The site on this YdhG-like domain-containing protein poses a mixed chemical problem. Aromatic and aliphatic side chains, which favor being covered, lie among arginines, lysines and hydroxyl groups, which need polar partners once water is displaced. The binder that has to accommodate both is a nanobody of 117 residues. All structures and binding effects described here are computed, and none has been measured.

Target sequence: MTSRKAKPKTIDEYLAGVKADYREALEKLRQTIRAVVPNAEECISYGIPAFRLNGRLLVGFGAWADHCSFYPMSSTTLRKFQRDMKNFQTSKGTLRFSPDKPLPARFVKKLVQARIAENRG

Starting nanobody: EVQLVESGGGLVQPGGSLTLSCAASGFTSSIDLYAWYRQAPGKKRELVAFILDGGDTKYMDSVKGRFTISRDNAKNSVYLQMNSLRAEDTAVYYCAALAFDTDRESWGQGTLVTVSS

The two are predicted to dock like this:
């Protein structure tokens, strides 16, 4: 027997295994990202929900024991938004949030747009 | 070129402990994610644990509470502390590293852990 539940291969499968409030918050984040980049490919990379654009990682997110995370996946993007970042809980390229205090959609859209511009290169 | 070198494997009795180490070199970007995988004879390679640069971790269910992954970014190293070892933990353990900027995955050659009386 495999030693555990099947590992998720899609973002839908990942979110099905997440607590309901975390799942709701991450689904809203997922849809915010999809609205900015509807042609990005959803994937699971090392067990983490992620988006690829033109074959390259763009952004990702995850649920953890006591928080959610958003991953801009670029030190260049993080430097661009350094001032905006001080209003949020951050740790080395990670934006942490709780389900009851989600990242503002406007800010997520700005980060995704910056990542799109970087990846065109 | 990027290299990952595992160490710390060996023979240990059930209930014992081991610390695996993996040192990375040759990366031009910071390493965003380290992972430990394992492969027992006749089995598929399976993810044991991973750790992100920000400190987020994940473990397979059967090792939760027994194994701890950690990283030392100054040394470009990742560790796996394995406690309360069981016979089913016997496997070759592989270190993997991913740099998001390059989307480049690198693997070590593995270190054997044998849990046997």
């Amino acid at each position: 027997m495999t030693s555990r539940k099947a590992k998720p291969k899609t973002i839908d499968e990942y979110l099905a295994g997440v607590k309901a409030d975390y799942r709701e918050a991450l689904e809203k984040l997922r849809q915010t990202i999809r609205a900015v980049v509807p042609n990005a490919e959803e994937c699971i990379s090392y067990g983490i929900p992620a988006f690829r654009l033109n074959g390259r990682l763009l952004v990702g997110f995850g649920a953890w024991a006591d928080h959610c995370s958003f991953y801009p996946m670029s030190s260049t993007t993080l430097r661009k938004f350094q001032r905006d970042m001080k209003n949020f809980q951050t740790s080395k390229g990670t934006l942490r949030f709780s389900p009851d205090k989600p990242l503002p959609a406007r800010f997520v859209k700005k980060l995704v747009q910056a990542r799109i511009a970087e990846n065109r290169g | 070129e990027v290299q990952l070198v595992e160490s710390g494997g060996g023979l240990v009795q059930p209930g014992g402990s081991l610390t695996l180490s993996c040192a990375a070199s040759g990366f031009t970007s910071s390493i965003d994610l380290y992972a430990w995988y394992r492969q027992a004879p006749g089995k598929k390679r399976e993810l044991v644990a991973f750790i992100l640069d920000g400190g987020d971790t994940k473990y397979m269910d059967s090792v939760k509470g027994r194994f701890t992954i950690s990283r030392d970014n100054a040394k470009n190293s990742v560790y796996l502390q394995m406690n309360s070892l069981r016979a089913e933990d016997t496997a070759v353990y592989y270190c993997a590293a991913l740099a998001f900027d390059t989307d480049r995955e690198s693997w070590g050659q593995g270190t054997l852990v044998t849990v046997s009386s």

Numbering runs sequentially along each chain rather than following an antibody scheme. Each variant is made by mutating the incumbent, the best nanobody so far, and is compared with it.

The first variant changes leucine 52 to isoleucine, and modelled binding holds steady. In the binder's CDR2, Leu52 rests against the target's Ile48, Trp64 and Tyr71. Isoleucine, which branches closer to the backbone, keeps Ile48 and Tyr71 but loses Trp64. Nearby, the backbone of binder Asp53 gains a hydrogen bond to target Thr94, while that of binder Gly54 loses one to target Ser91. These changes may cancel, and Leu52 stays.

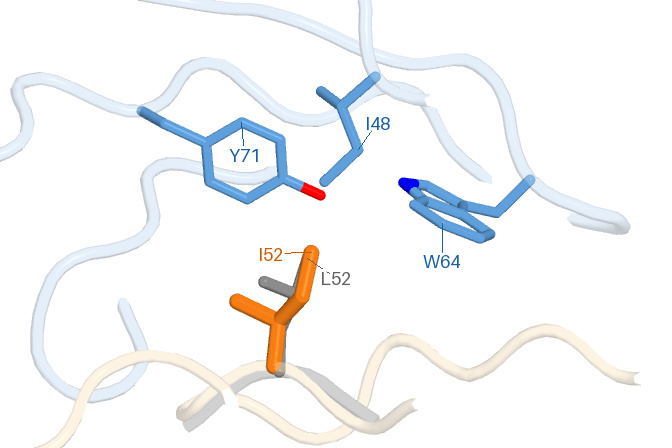
Leucine 52 to isoleucine, with the old side chain in gray, the new one in orange, and target Ile48, Trp64 and Tyr71 in blue. Throughout, dashed lines are the polar contacts of just the one model drawn; the description keeps to bonds found in a majority of the models.

On this prediction, leucine 33 to phenylalanine with aspartate 56 to phenylalanine would make binding weaker. Binder Leu33, in CDR1, only grazes target Tyr46 and Ile48. Binder Asp56, in CDR2, hydrogen bonds to the target's Trp64, His67, Ser69 and Tyr71, lies against that tryptophan, and forms a salt bridge with target Arg96. A phenyl ring can supply none of those polar bonds, a plausible cause of the loss, although the variant has no reliable pose and neither mutation is tested alone. Both are dropped.

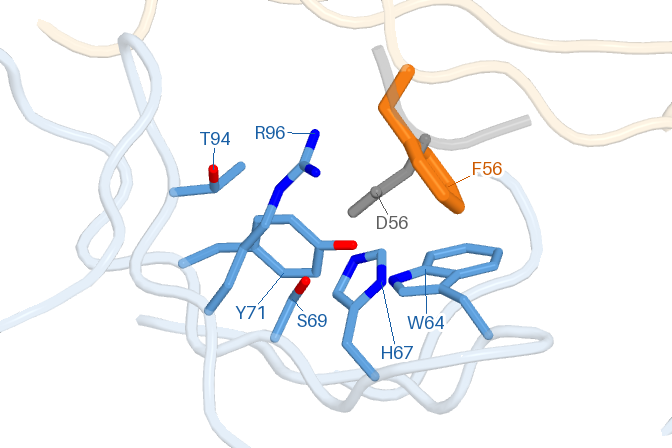
Aspartate 56 to phenylalanine, among target Trp64, His67, Ser69, Tyr71, Thr94 and Arg96.

With glycine 55 to aspartate and glutamate 105 to valine, predicted engagement of the target persists essentially unchanged. Binder position 55, in CDR2, only brushes target Arg96 either way, so the added acid finds no salt bridge. In CDR3, Val105 lies against target Tyr46 as the glutamate does, suggesting that this contact needs no charge. The incumbent stands.

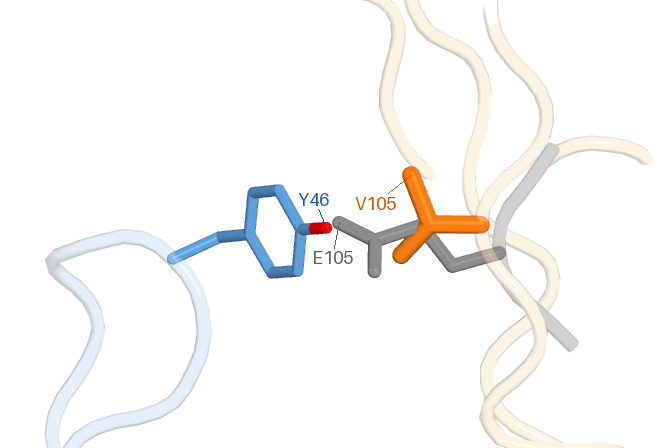
Glutamate 105 to valine, beside target Tyr46.

The next variant carries phenylalanine 100 to tryptophan and glutamate 105 to aspartate, and its computed affinity seems higher than the incumbent's. In the binder's CDR3, Phe100 covers only target Met73, whereas the larger indole also reaches target Leu57 and Tyr71. Binder Asp105 keeps the contact with target Tyr46 and adds a hydrogen bond to it, and binder Tyr37 settles against the same ring. The wider nonpolar contact, the new bond or both could account for the gain. This variant becomes the incumbent.

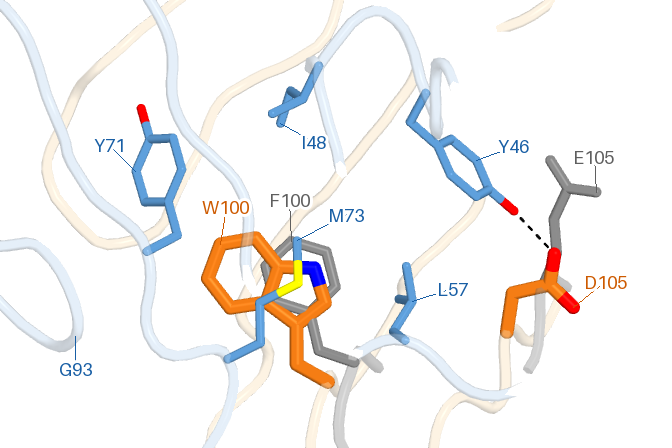
Phenylalanine 100 to tryptophan and glutamate 105 to aspartate, with target Tyr46, Ile48, Leu57, Tyr71, Met73 and Gly93.

Lysine 58 to leucine with aspartate 101 to glutamine is likely a wash, by the prediction. Binder Lys58, in CDR2, skims target Tyr14 and Trp64, and leucine makes firmer contact with the tryptophan. In CDR3, Asp101 is at the edge of target Met73, and glutamine adds only glancing contacts with target Ser74 and Glu118. The extra packing brings no evident benefit, and neither mutation is kept.

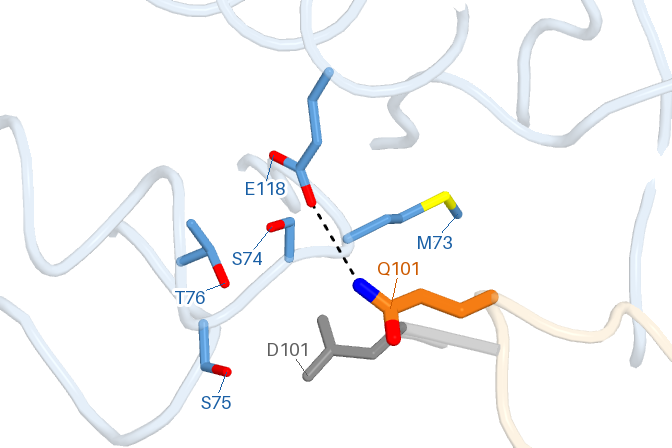
Aspartate 101 to glutamine, near target Met73, Ser74, Ser75, Thr76 and Glu118.

When aspartate 101 to leucine is tried with aspartate 103 to tryptophan, modelled binding drops sharply. Binder Asp101 has little contact to lose, but its CDR3 neighbor Asp103 pairs with the charge of target Arg52 and leans on target Leu57. Tryptophan removes that salt bridge and adds considerable bulk. This is the likelier cause, though the variant cannot be placed with confidence and the leucine may contribute. The incumbent is retained.

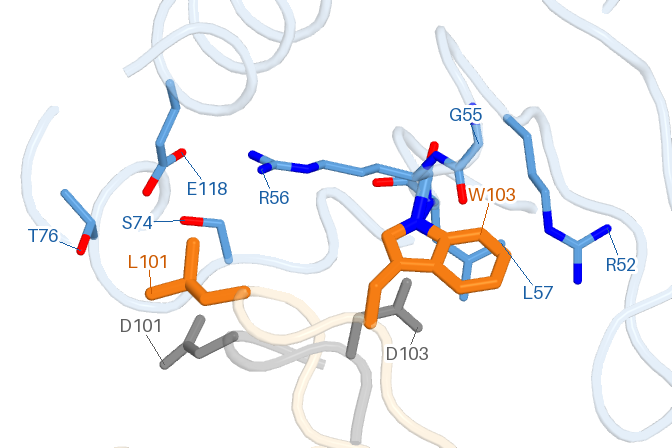
Aspartate 103 to tryptophan and aspartate 101 to leucine, with target Arg52, Gly55, Arg56, Leu57, Ser74, Thr76 and Glu118.

Aspartate 53 to lysine together with aspartate 56 to phenylalanine would, on this prediction, make binding much weaker. Binder Asp53 lies against target Lys92, so a lysine there would bring like charges together. Phenylalanine again removes the binder carboxylate that joins target Arg96 and the surrounding hydrogen-bond donors. Either could explain why no dependable pose emerges, and both mutations are discarded.

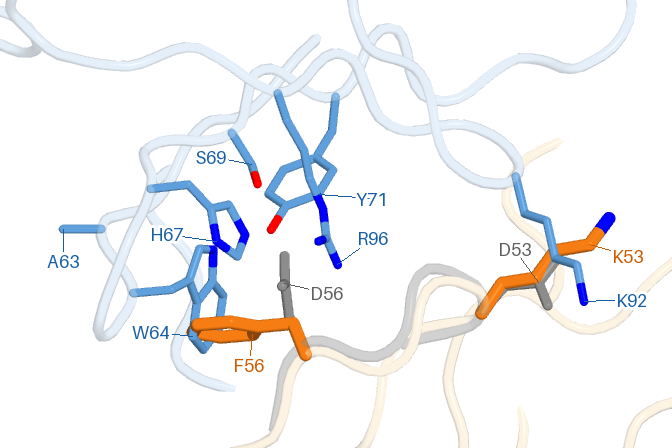
Aspartate 56 to phenylalanine and aspartate 53 to lysine, laid onto the earlier design's pose, with target Ala63, Trp64, His67, Ser69, Tyr71, Lys92 and Arg96.

With aspartate 101 to glutamate, predicted engagement of the target intensifies. Where binder Asp101 hardly reaches target Met73, Glu101 lies against target Ser74 and hydrogen bonds to both the backbone and the side chain of target Ser75. The charge is the same, so the gain probably comes from reach: an extra methylene carries the carboxylate to donors that aspartate misses. Glu101 joins the incumbent.

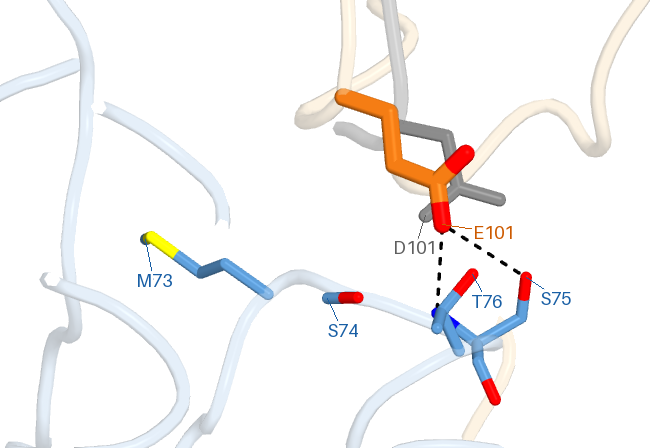
Aspartate 101 to glutamate, beside target Met73, Ser74, Ser75 and Thr76.

For leucine 33 to phenylalanine with aspartate 56 to asparagine, computed affinity appears far lower than the incumbent's. Binder Leu33 now sits against target Tyr46, where a larger ring might crowd. Asparagine at binder position 56 keeps the shape of aspartate but swaps an acceptor oxygen for a donor group and gives up the charge that pairs with target Arg96. Shape alone may therefore be insufficient, but the pose is uncertain and the two effects cannot be separated. Neither mutation is carried forward.

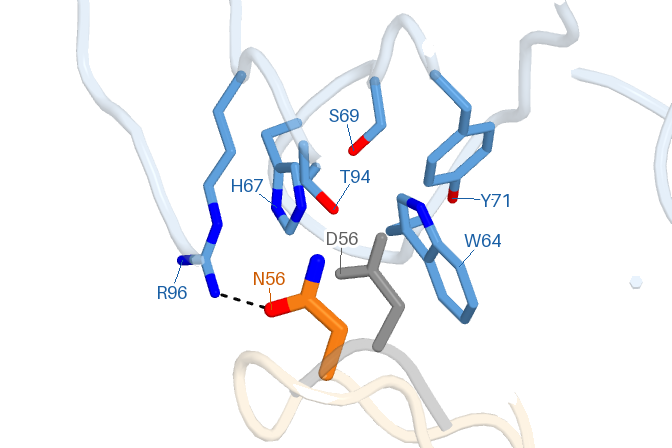
Aspartate 56 to asparagine, among target Trp64, His67, Ser69, Tyr71, Thr94 and Arg96.

Aspartate 32 to glutamate is predicted to be a large setback. Binder Asp32, in CDR1, has no steady contact with the target, and the variant yields no trustworthy pose, so contacts do not explain the result. The aspartate may support the binder's own loop conformation. It stays in place.

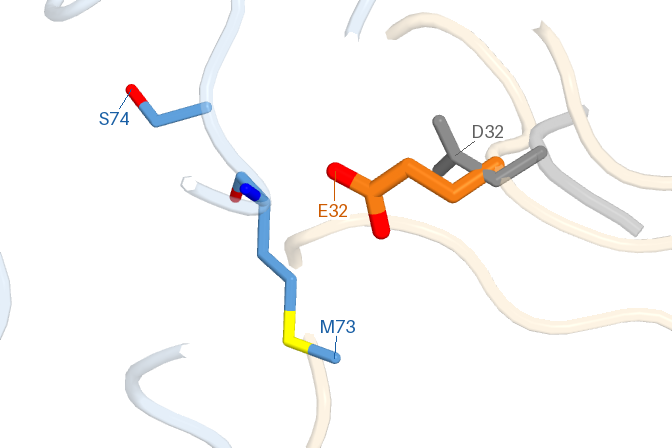
Aspartate 32 to glutamate, with target Met73 and Ser74.

For the variant with glycine 54 to glutamine and tryptophan 100 to leucine, predicted affinity falls far below the incumbent's. The backbone of binder Gly54 hydrogen bonds to target Ser91 and Arg96, perhaps using a geometry that only glycine adopts easily. Leucine also offers less surface than binder Trp100 spreads over target Leu57, Tyr71 and Met73. With no settled pose, the loss cannot be assigned to either mutation, and both are dropped.

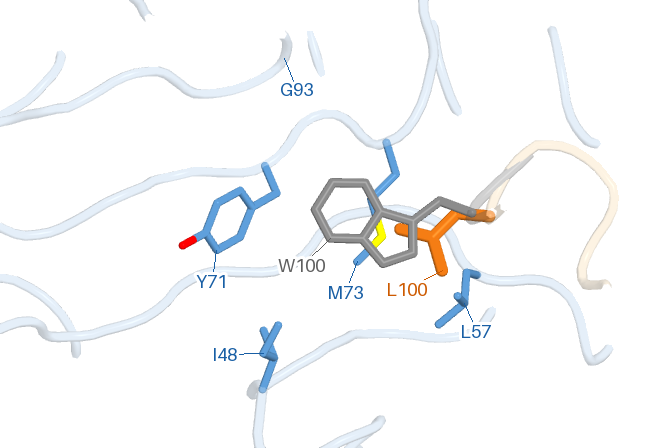
Tryptophan 100 to leucine, laid onto the earlier design's pose, with target Ile48, Leu57, Tyr71, Met73 and Gly93.

Aspartate 53 to serine is tried alone, and binding holds steady in the model. Binder Asp53 rests on target Lys92, whereas serine hydrogen bonds to the backbone of that lysine. One modest interaction apparently substitutes for another, which suggests that the negative charge is dispensable here. The incumbent keeps Asp53.

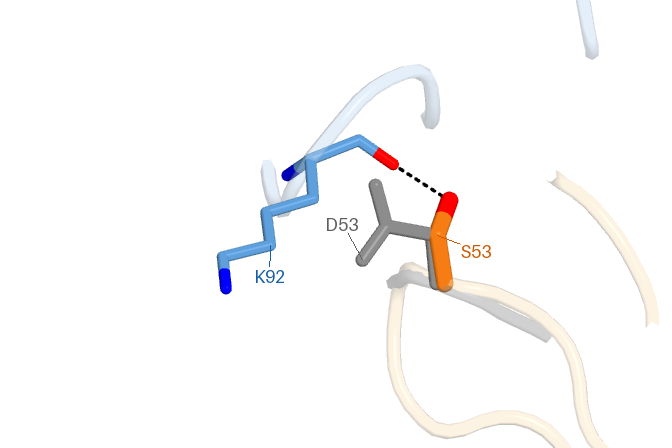
Aspartate 53 to serine, beside target Lys92.

On this prediction, aspartate 103 to isoleucine with aspartate 105 to tyrosine would make binding much weaker. Isoleucine might still cover target Leu57, but it cannot replace the salt bridge from binder Asp103 to target Arg52. Tyrosine puts a large ring where binder Asp105 hydrogen bonds to target Tyr46. No reliable complex is found. Suspicion falls on the salt bridge again, although Asp103 is again not mutated alone. The incumbent is unchanged.

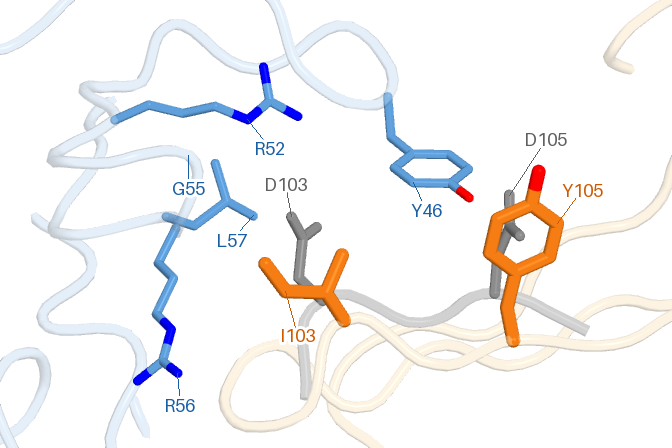
Aspartate 103 to isoleucine and aspartate 105 to tyrosine, with target Tyr46, Arg52, Gly55, Arg56 and Leu57.

With threonine 57 to lysine and aspartate 105 to leucine, predicted engagement intensifies greatly. Binder position 57, in CDR2, only skims target Trp64 before and after. Leu105 gives up the aspartate's hydrogen bond but still lies against target Tyr46, which now forms hydrogen bonds with the backbone and side chain of binder Asp103 and the backbone of binder Arg104. In exchange, binder Leu33 and Tyr37 lose their packing against Tyr46, and binder Trp100 its packing against target Tyr71.

Leucine may let CDR3 settle more favorably around Tyr46. Nonpolar character alone is a doubtful explanation, since the earlier valine variant shows no gain in its own background, and a contribution from Lys57 cannot be excluded. Both mutations enter the incumbent.

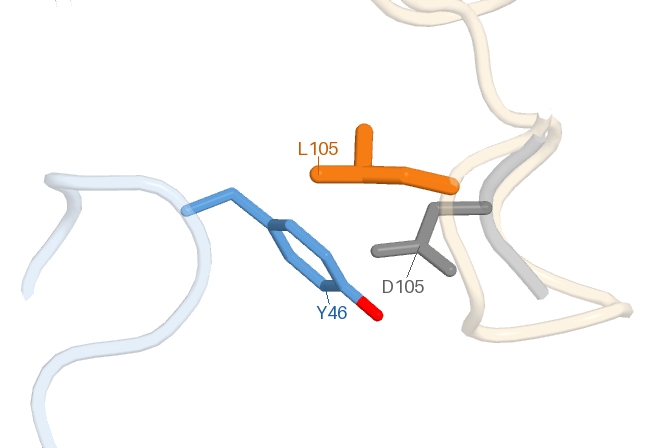
Aspartate 105 to leucine, beside target Tyr46.

The variant with phenylalanine 50 to tryptophan and aspartate 56 to asparagine seems, as computed, to have far lower affinity than the incumbent. Binder Phe50, in CDR2, fits against target Gly47, Ile48 and Trp64, where an indole may be too large. Asparagine once more removes the charge facing target Arg96. The pose is unresolved, but a similar loss with a different companion mutation strengthens the case for binder Asp56. Neither mutation is kept.

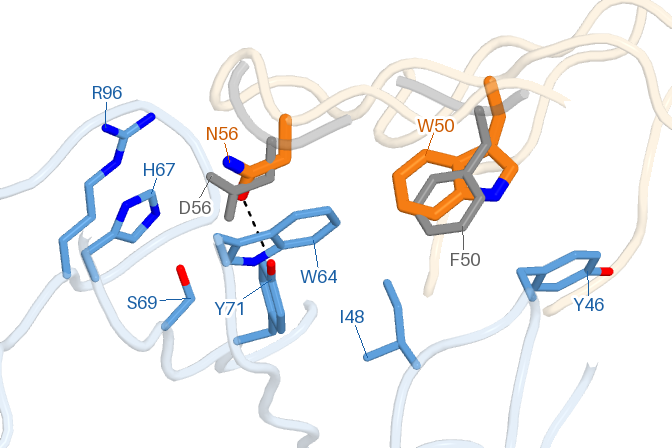
Aspartate 56 to asparagine and phenylalanine 50 to tryptophan, with target Tyr46, Ile48, Trp64, His67, Ser69, Tyr71 and Arg96.

Leucine 52 to glycine with lysine 58 to methionine is likely a major setback, according to the model. Glycine removes the binder side chain that covers target Ile48 and Tyr71, and it can loosen the backbone. Binder Lys58 is peripheral, and the earlier variant with leucine there fares no worse than its incumbent, so the glycine is the more probable cause. No convincing pose is available to check this, and the incumbent stands.

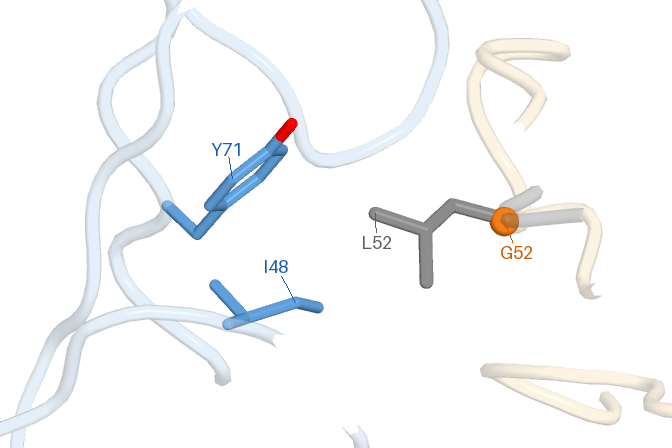
Leucine 52 to glycine, laid onto the earlier design's pose, with target Ile48 and Tyr71.

For leucine 52 to phenylalanine, predicted affinity stays level with the incumbent's. The ring keeps the contacts with target Ile48 and Tyr71 and adds target Trp64, but binder Phe50 loses its hold on Ile48. The neighboring side chains appear to share one nonpolar patch, so enlarging one mainly redistributes contact. Leu52 is retained.

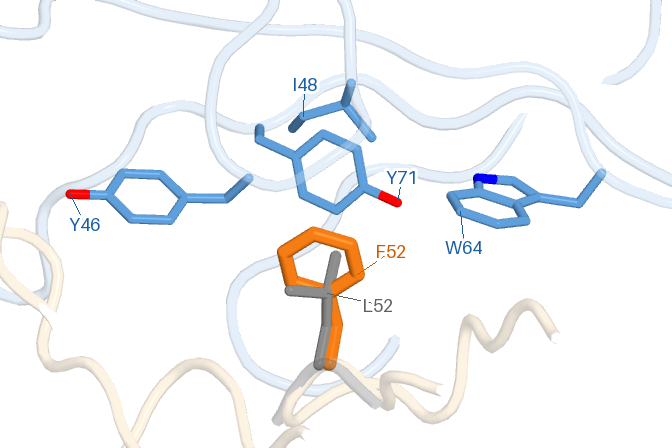
Leucine 52 to phenylalanine, with target Tyr46, Ile48, Trp64 and Tyr71.

When tryptophan 100 to proline is tried with arginine 104 to lysine, modelled binding drops steeply. Binder Trp100 covers target Met73, and proline both removes the indole and constrains the CDR3 backbone. Binder Arg104 bonds to target Tyr46 through its backbone, which lysine could in principle do too. Proline is thus the stronger suspect, though the variant has no well-defined pose. Both mutations are discarded.

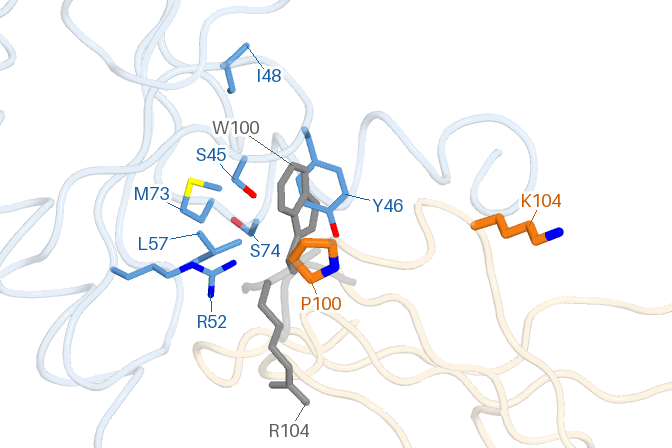
Tryptophan 100 to proline and arginine 104 to lysine, with target Ser45, Tyr46, Ile48, Arg52, Leu57, Met73 and Ser74.

The best design overall differs from the start by threonine 57 to lysine, phenylalanine 100 to tryptophan, aspartate 101 to glutamate and glutamate 105 to leucine. It is predicted to bind far better than the starting nanobody, and its interface is modelled with confidence.

Final nanobody: EVQLVESGGGLVQPGGSLTLSCAASGFTSSIDLYAWYRQAPGKKRELVAFILDGGDKKYMDSVKGRFTISRDNAKNSVYLQMNSLRAEDTAVYYCAALAWETDRLSWGQGTLVTVSS

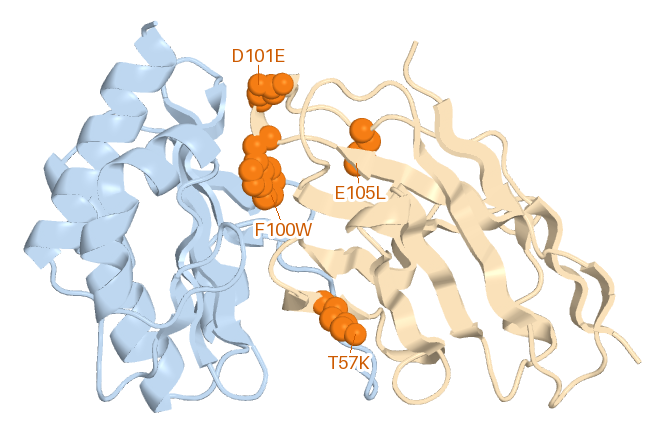
The whole final complex, with the target in pale blue, the binder in pale orange, and the side chains that differ from the start as orange spheres.

In the binder's CDR2, the predictions favor an aspartate at 56, facing target Arg96, Trp64, His67, Ser69 and Tyr71, and a glycine at 54, whose backbone meets target Ser91, Lys92 and Arg96. Beside them they favor nonpolar cover for target Ile48, Trp64 and Tyr71, supplied by binder Phe50 and a sizeable side chain at 52, where leucine, isoleucine and phenylalanine serve about equally. Binder positions 53, 55 and 58 accept some substitutions without gain.

In CDR3, they favor tryptophan at 100 over target Met73, aspartate at 103 against target Arg52, and leucine at 105 on target Tyr46, with the backbone of binder residues 103 and 104 bonding to that tyrosine. The support for Trp100 and Leu105 comes from paired mutations, the latter alongside binder Lys57. Glutamate at 101 helps on its own, although its contacts with target Ser74 and Ser75 are not among the steady ones in the final complex.

The predictions disfavor every variant that removes the acid at binder position 56 or 103, replaces Gly54, strips the side chain from 52 or shrinks Trp100, though each of these carries a second mutation. They also disfavor lengthening binder Asp32, so a residue with no steady target contact should not be assumed free to change.